# Minibinder variants against an excinuclease ABC subunit C domain

The binder covers an exposed strand of the target, the helices on either side of it, and a nearby loop, a surface that mixes hydrophobic patches with charged side chains. The target is an excinuclease ABC, C subunit domain protein from Pseudomonadota, and the binder is a 73-residue minibinder.

Target sequence: MDIDKGTLDRIVASGNNSWRAALSSVKGIYLLTDSKTGLLYVGKADGDAGIWGRWCQYSSTGHGWNKALVQEFGIKATDRQRDLRFSILEVMDRRSQESQIDKRESHWKRILMSRNGYNRN

Starting binder: SDEAALAAFERLLERLRRAGPDYRLVSFFFFDDDGVQPVPMYPRPADAEDDPERDARHAAEVERYARRLRARR

Backbone model:
Amino acid sequence: MDIDKGTLDRIVASGNNSWRAALSSVKGIYLLTDSKTGLLYVGKADGDAGIWGRWCQYSSTGHGWNKALVQEFGIKATDRQRDLRFSILEVMDRRSQESQIDKRESHWKRILMSRNGYNRN
Amino acid sequence: SDEAALAAFERLLERLRRAGPDYRLVSFFFFDDDGVQPVPMYPRPADAEDDPERDARHAAEVERYARRLRARR
């Protein structure tokens, strides 16, 4: 699944129950793609609200308190956040353990070489 | 479209549910409508070994996707 920031914002603002139900039902590993630079960020959604909860943080703040995005885009909302594309790399059961989720996140960082992008650690 | 993306994701969640708790959804992309082939979504066992050829294919598709996005700017 691949959506731009504007589409995510519409889904969140509308309170679309179908999107919320689907994205909150699972945990997972997601990908941010900066369409201006082509740089990647691999992230995890391991909270109780699943992928929905994590992506709502990006919608409300523009950066999701992601350290690299705060550095690149600033703390305040900017036009640069509109360059972000949101994708799912791997869906995981809500009961998945934190260590399992961390292993899959590291796997995706490695194969996509996202540490050359926005995953600076 | 985002309706189509949601419908595809909902179908995949149902397949995962039917496969059971020992399975997980492993890697998928929906690329834009420029004809880039999405990597198929599929459930697989949670203990399945990583497949280097599949991993390389996924990485190449993401790199192609990132290049297409940047070129459209």
């Amino acid at each position: 699944m691949d959506i731009d920031k504007g589409t995510l914002d519409r889904i969140v603002a509308s309170g679309n129950n179908s999107w919320r139900a689907a994205l909150s039902s699972v945990k997972g590993i997601y990908l941010l793609t900066d369409s201006k630079t082509g740089l990647l960020y691999v992230g995890k959604a391991d909270g109780d609200a699943g992928i929905w909860g994590r992506w709502c943080q990006y919608s409300s703040t523009g950066h999701g308190w992601n350290k690299a995005l705060v550095q690149e885009f600033g703390i305040k909302a900017t036009d640069r956040q509109r360059d972000l594309r949101f994708s799912i790399l791997e869906v995981m059961d809500r009961r998945s353990q934190e260590s399992q989720i961390d292993k899959r996140e590291s796997h995706w960082k490695r194969i996509l070489m996202s540490r050359n992008g926005y995953n600076r650690n | 479209s985002d309706e189509a993306a949601l419908a595809a994701f909902e179908r995949l969640l149902e397949r995962l549910r039917r496969a059971g708790p020992d399975y997980r959804l492993v890697s998928f992309f929906f690329f834009d409508d420029d004809g880039v082939q999405p990597v198929p979504m599929y459930p697989r066992p949670a203990d399945a070994e990583d497949d280097p050829e599949r991993d390389a294919r996924h990485a190449a598709e993401v790199e192609r996707y990132a290049r297409r996005l940047r070129a459209r700017r």

All structures and binding effects here are a model's presumably sensible estimates, and none is measured.

In the starting design, the binder's first strand pairs with the target backbone at L89 and V91. Binder helix 1 lies against target W19, A22 and V26, while helix 2 runs from target H107 to the loop around K36. Each candidate is built on the current lead, meaning the best design so far, and compared with it.

## D55->G

For binding to the target, D55->G is predicted to be very harmful. In the starting design, this helix 2 aspartate hydrogen-bonds to target H107 and rests against I111. With glycine, the binder cannot be placed reliably. Glycine has no side chain to make those contacts and may also loosen the helix. The starting design remains the lead.

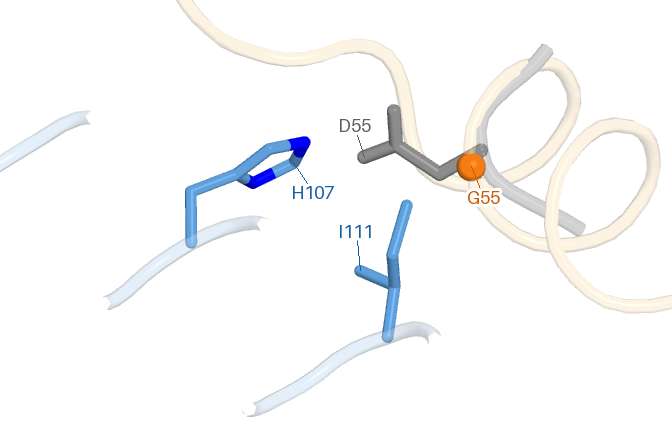
D55->G beside target H107 and I111, with the old side chain in gray, the new residue in orange and target residues in blue. Only one of the repeated predictions is pictured each time, with dashes for its possible hydrogen bonds; the description keeps to bonds found in a majority of the models.

## F28->Q

Computationally, the binder carrying F28->Q binds better than the current lead. The phenylalanine, in strand 1, touches target I88 and V91 and makes a backbone hydrogen bond with L89. Glutamine keeps no lasting contact, but binder S27 now sits against target L89, and binder M41 against target E90 and V91. Removing the ring may let these other residues settle closer. This candidate becomes the lead.

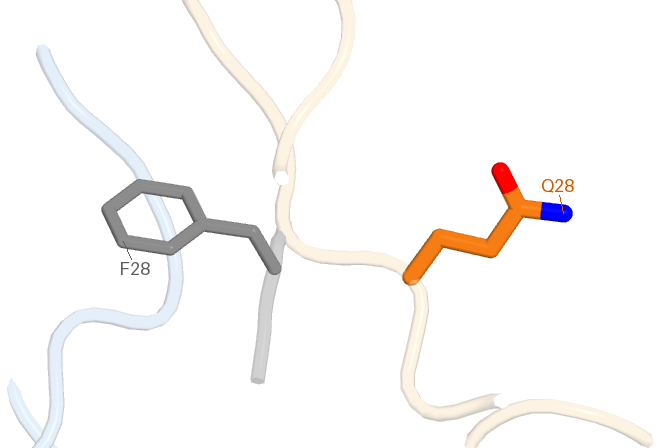
F28->Q, with the old binder laid onto the new pose and no target residue near enough to draw.

## A66->L

What A66->L does is reduce predicted binding. The helix 2 alanine lies against target G38, whereas leucine reaches to M113. Binder R24 picks up target M92, but binder V62 loses target L40, and binder Y65 no longer leans on target D2 and T33. The larger side chain probably props the helix away from the surface. The change is dropped.

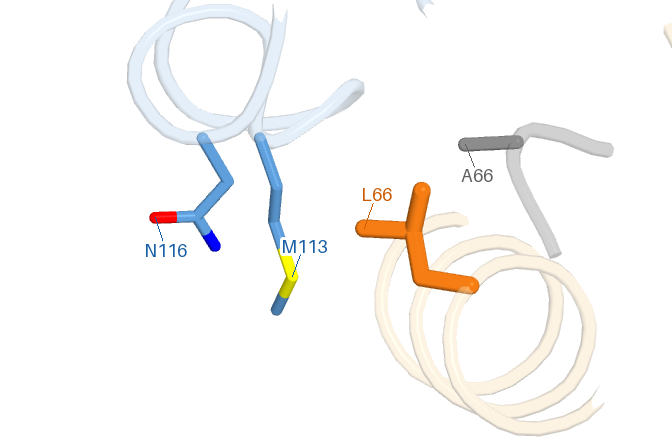
A66->L near target M113 and N116, with the old binder laid onto the new pose.

## Y65->P and R73->Q

Y65->P with R73->Q is flagged as probably far looser than the current lead in the model. Binder Y65 hydrogen-bonds to target D2 and touches T33, and proline does neither. Binder R73 forms a salt bridge with target D83, while glutamine offers only a hydrogen bond to the K36 backbone. Binder V62 and L69 lose contacts too. Proline may distort helix 2, though the effects of the two changes cannot be separated. Neither is kept.

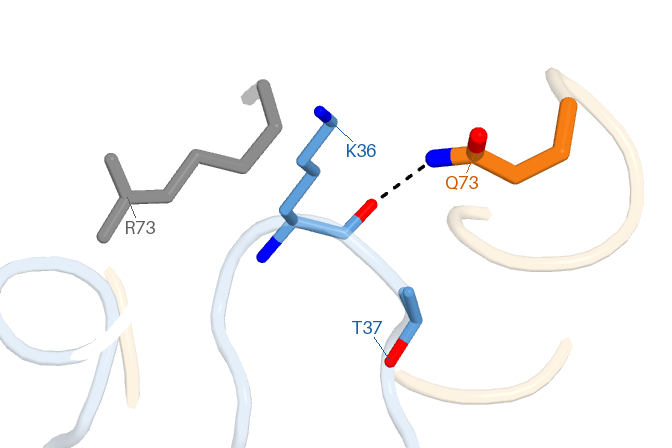
R73->Q near target K36 and T37, with the old binder laid onto the new pose.

## L13->K and D55->E

The variant with L13->K and D55->E is expected to bind the target far worse. In the lead, binder L13 fits against target A22 and V26, and binder D55 against target I111. The variant has no dependable bound structure. Lysine brings charge to a hydrophobic patch and glutamate lengthens the acidic side chain, so either could be responsible. The lead stands.

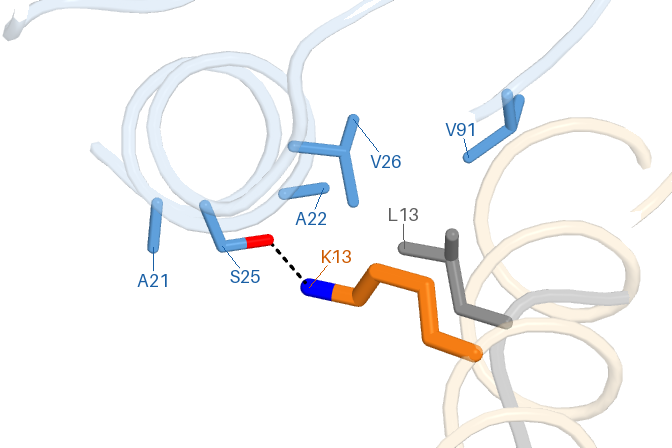
L13->K among target A21, A22, S25, V26 and V91.

## R24->Y

Evaluated in the model, R24->Y binds much more weakly than the current lead. This loop arginine forms a salt bridge with target E90, despite lying near the positive target R104. Tyrosine still touches both and adds M92, but cannot pair charges. The salt bridge seems to be worth more than the extra packing, and arginine stays.

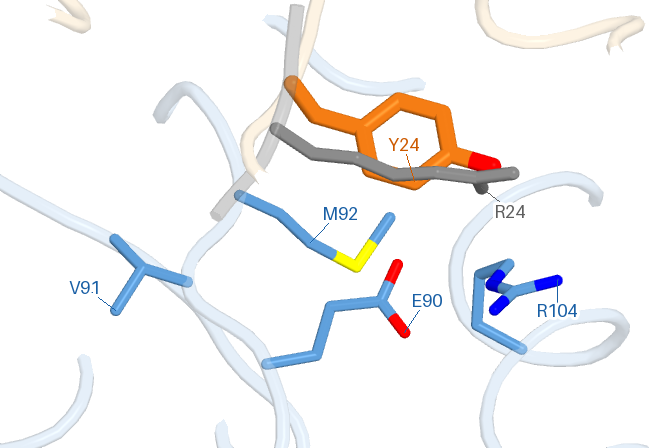
R24->Y beside target E90, V91, M92 and R104.

## S27->V and Y42->P

For predicted binding, S27->V together with Y42->P is highly beneficial. Binder residue 27 keeps its backbone hydrogen bond with target L89, while its packing moves from L89 to I88. Binder loop residue 42 has no persistent target contact in either form, and binder L25 and M41 give up some packing.

Valine favors strands and suits a hydrophobic neighbor, and proline may stiffen the loop, so either or both could account for the gain. Both are carried into the new lead.

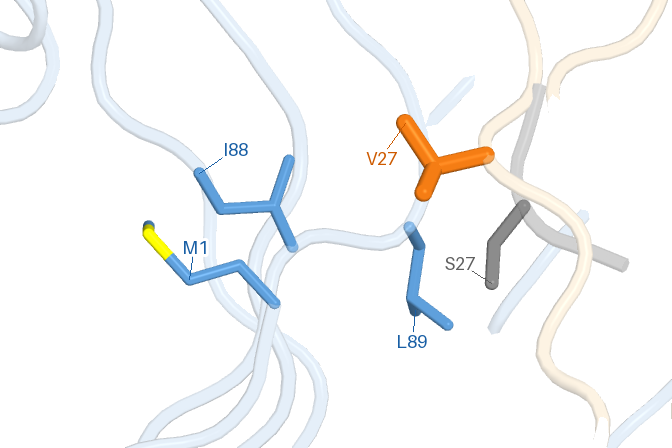
S27->V beside target M1, I88 and L89.

## R73->V

Computationally, the binder carrying R73->V compares very unfavorably with the current lead. The terminal arginine lies along target S35 and K36 and forms a salt bridge with D83. With valine, the model finds no trustworthy placement. A short, neutral side chain cannot make that bridge, which may be what secures this end of the binder. Arginine is retained.

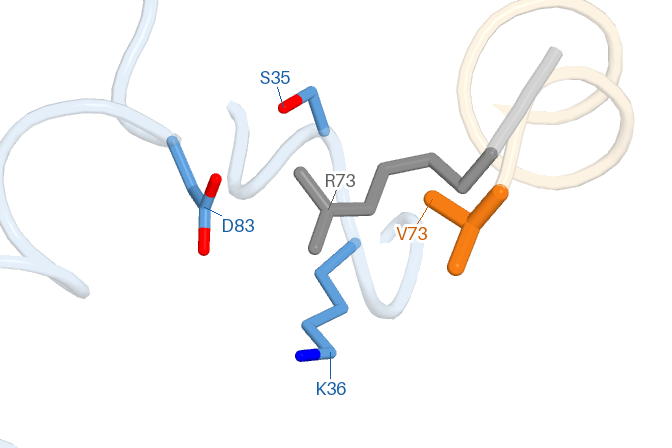
R73->V near target S35, K36 and D83.

## P21->A and R70->F

What P21->A and R70->F do together is sharply reduce modelled binding. Binder P21 meets target D93 and R95, loop against loop. Binder R70 touches target T37 and shares a backbone hydrogen bond with S35. The variant's position on the target is uncertain. A floppier loop or an aromatic ring on a polar surface could each be the cause, and neither change is kept.

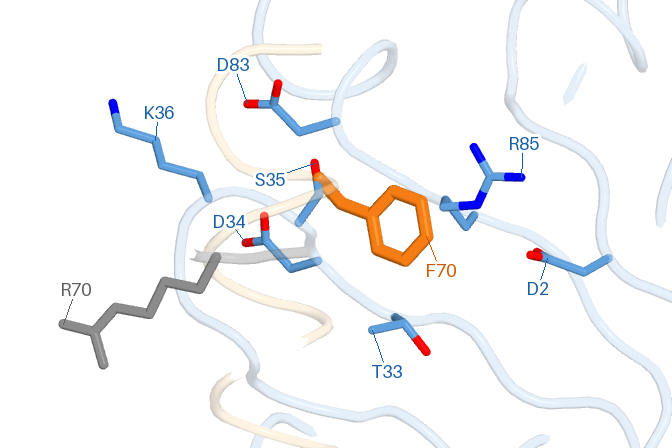
R70->F near target residues including S35, K36, D83 and R85, with the variant laid onto the earlier design's pose.

## Q28->F and M41->G

Q28->F with M41->G is flagged as probably indistinguishable from the current lead in predicted binding. Neither old residue holds a steady target contact. The restored phenylalanine meets target W108 and makes a backbone hydrogen bond with I88, unlike in the starting design. Binder F29, F30 and F31 gain contacts, while binder D50, Y65 and A66 lose some. These shifts may cancel, and they suggest that the effect of position 28 depends on its surroundings. The lead is unchanged.

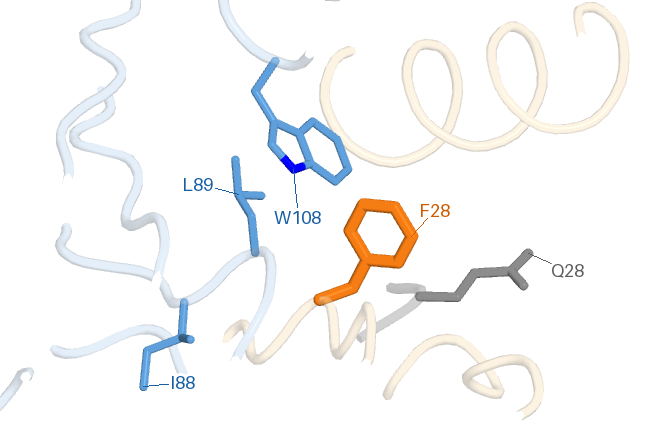
Q28->F beside target I88, L89 and W108, with the old binder laid onto the new pose.

## D2->E

The D2->E variant is predicted to bind the target worse. Binder D2, at the start of helix 1, forms a salt bridge with target R10, and glutamate does the same. The contacts do not explain the decline. Aspartate stays.

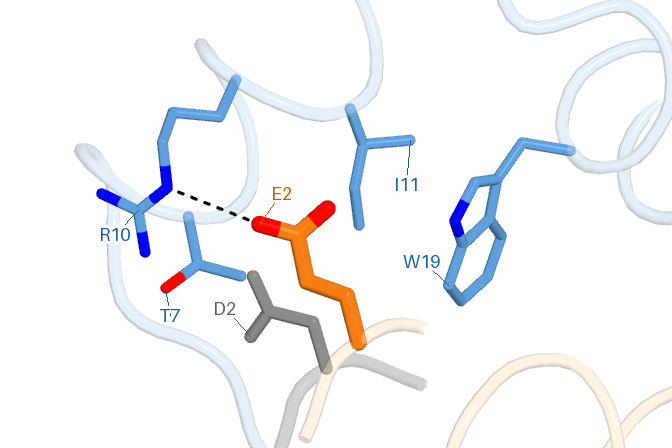
Binder D2->E near target T7, R10, I11 and W19.

## R24->L and D55->L

Evaluated by computation, the binder with R24->L and D55->L binds far more weakly than the current lead. Leucine can reproduce neither the salt bridge from binder R24 to target E90 nor the hydrogen bond from binder D55 to target H107, and no reliable complex emerges. This agrees with the single changes at both positions, though each one's share is unknown. The pair is discarded.

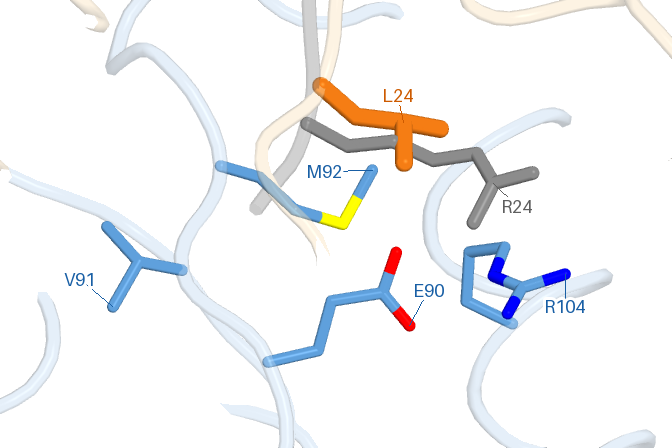
R24->L beside target E90, V91, M92 and R104.

## L16->I

For binding to the target, L16->I is computed to be harmful. The helix 1 leucine touches target V91 and M92, whereas isoleucine reaches only V91. The two are the same size, but isoleucine branches nearer the backbone, which likely suits both this patch and the helix less well. The lead keeps leucine.

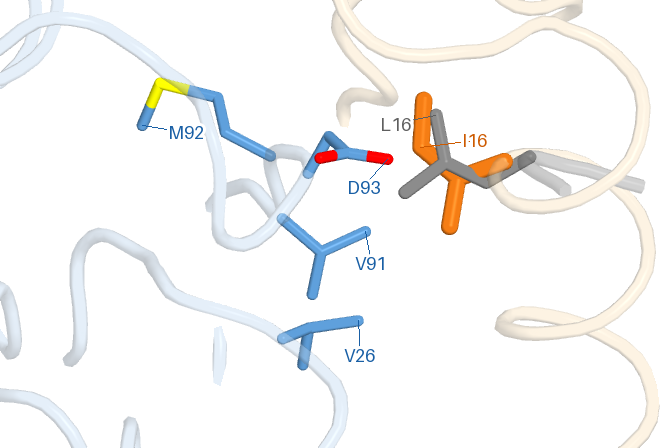
L16->I near target V26, V91, M92 and D93.

## D55->M and A66->R

Computationally, the binder carrying D55->M and A66->R binds far less well than the current lead. It has no well-defined position on the target. Methionine removes the carboxylate that bonds to target H107, and arginine puts bulk where alanine fits against target G38. Both explanations match earlier candidates, but neither is isolated here. Neither change goes forward.

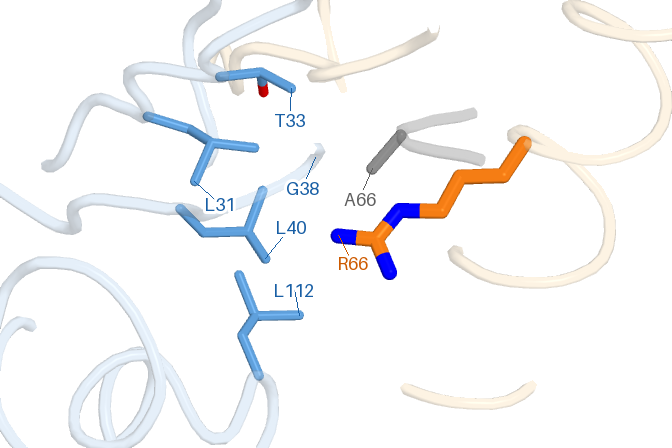
A66->R among target L31, T33, G38, L40 and L112, with the variant laid onto the earlier design's pose.

## V26->F and D50->Y

What V26->F and D50->Y do is greatly lower expected binding. At binder position 26, phenylalanine keeps valine's contacts with target E90 and W108 and adds R104. Binder D50 forms a salt bridge with that same arginine and a hydrogen bond with target H107, and tyrosine loses both. Binder Y65 also loses its hydrogen bond to target D2. Added packing here and elsewhere apparently cannot offset the lost polar contacts, though crowding by phenylalanine may contribute. The lead stands.

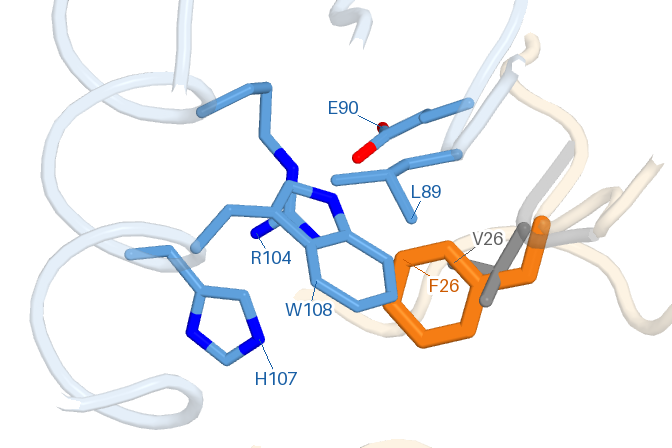
V26->F among target L89, E90, R104, H107 and W108.

## V27->E and A59->G

V27->E with A59->G is flagged by the model as probably much looser than the current lead. Binder V27 sits against target I88 in the strand pairing, while binder A59 only grazes target I111 and L112. The variant cannot be positioned with confidence. A charge beside the isoleucine could be costly, and glycine could weaken helix 2. Both are dropped.

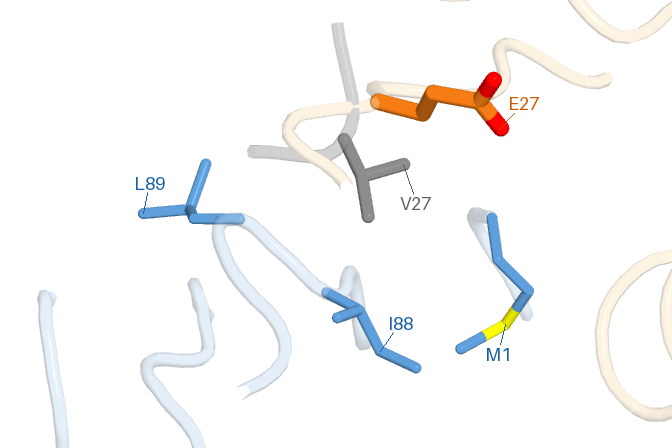
V27->E beside target M1, I88 and L89.

## V62->R and R70->E

Evaluated together, V62->R and R70->E give far weaker predicted binding than the current lead. Binder V62 nestles against target L40 and L112, and binder R70 meets the target loop at S35 and T37. No convincing bound arrangement remains. A long, charged side chain probably fits poorly against the leucines, and the charge reversal at binder position 70 may also matter. Neither is kept.

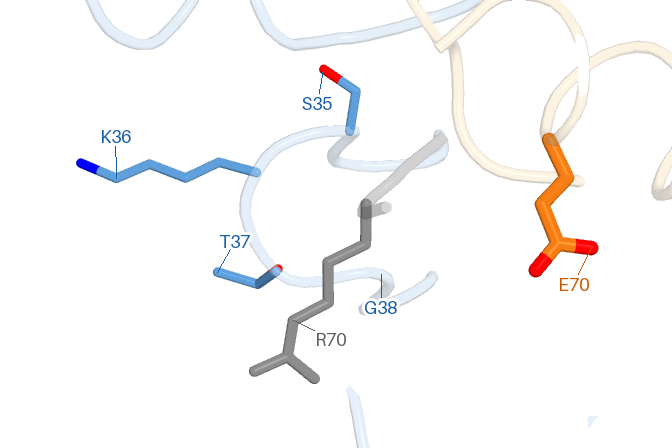
R70->E near target S35, K36, T37 and G38, with the variant laid onto the earlier design's pose.

## The design with S27->V, F28->Q and Y42->P

The best design overall carries S27->V, F28->Q and Y42->P. Its predicted binding is far better than that of the start, and its interface is modelled with confidence.

Final binder: SDEAALAAFERLLERLRRAGPDYRLVVQFFFDDDGVQPVPMPPRPADAEDDPERDARHAAEVERYARRLRARR

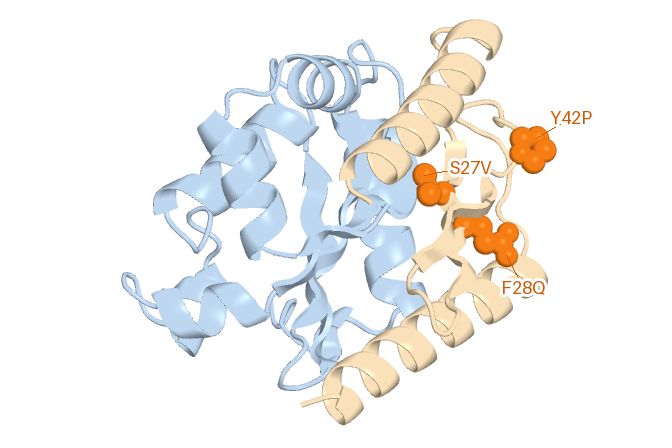
The whole final complex, with the target in pale blue, the binder in pale orange and the side chains that differ from the start as orange spheres.

## What this target wants from a binder

The predictions favor a binder strand paired with target L89 and V91, with valine at binder position 27 against target I88, a preference seen only alongside proline at binder position 42. Binder position 28 needs no aromatic ring. On helix 1, leucine is favored over isoleucine at 16, and aspartate over glutamate at 2.

They also favor specific polar partners: binder R24 with target E90, binder D55 with target H107, and binder R73 with target D83. Binder position 66 does best small, opposite target G38. Evidence from paired changes alone supports keeping binder L13 and V62 hydrophobic, binder D50 facing target R104 and H107, and binder Y65 facing target D2.

The predictions disfavor trading salt bridges for hydrophobic packing and adding bulk where helix 2 lies close to the target. More tentatively, they disfavor charges on the hydrophobic patches, and glycine or proline within helix 2.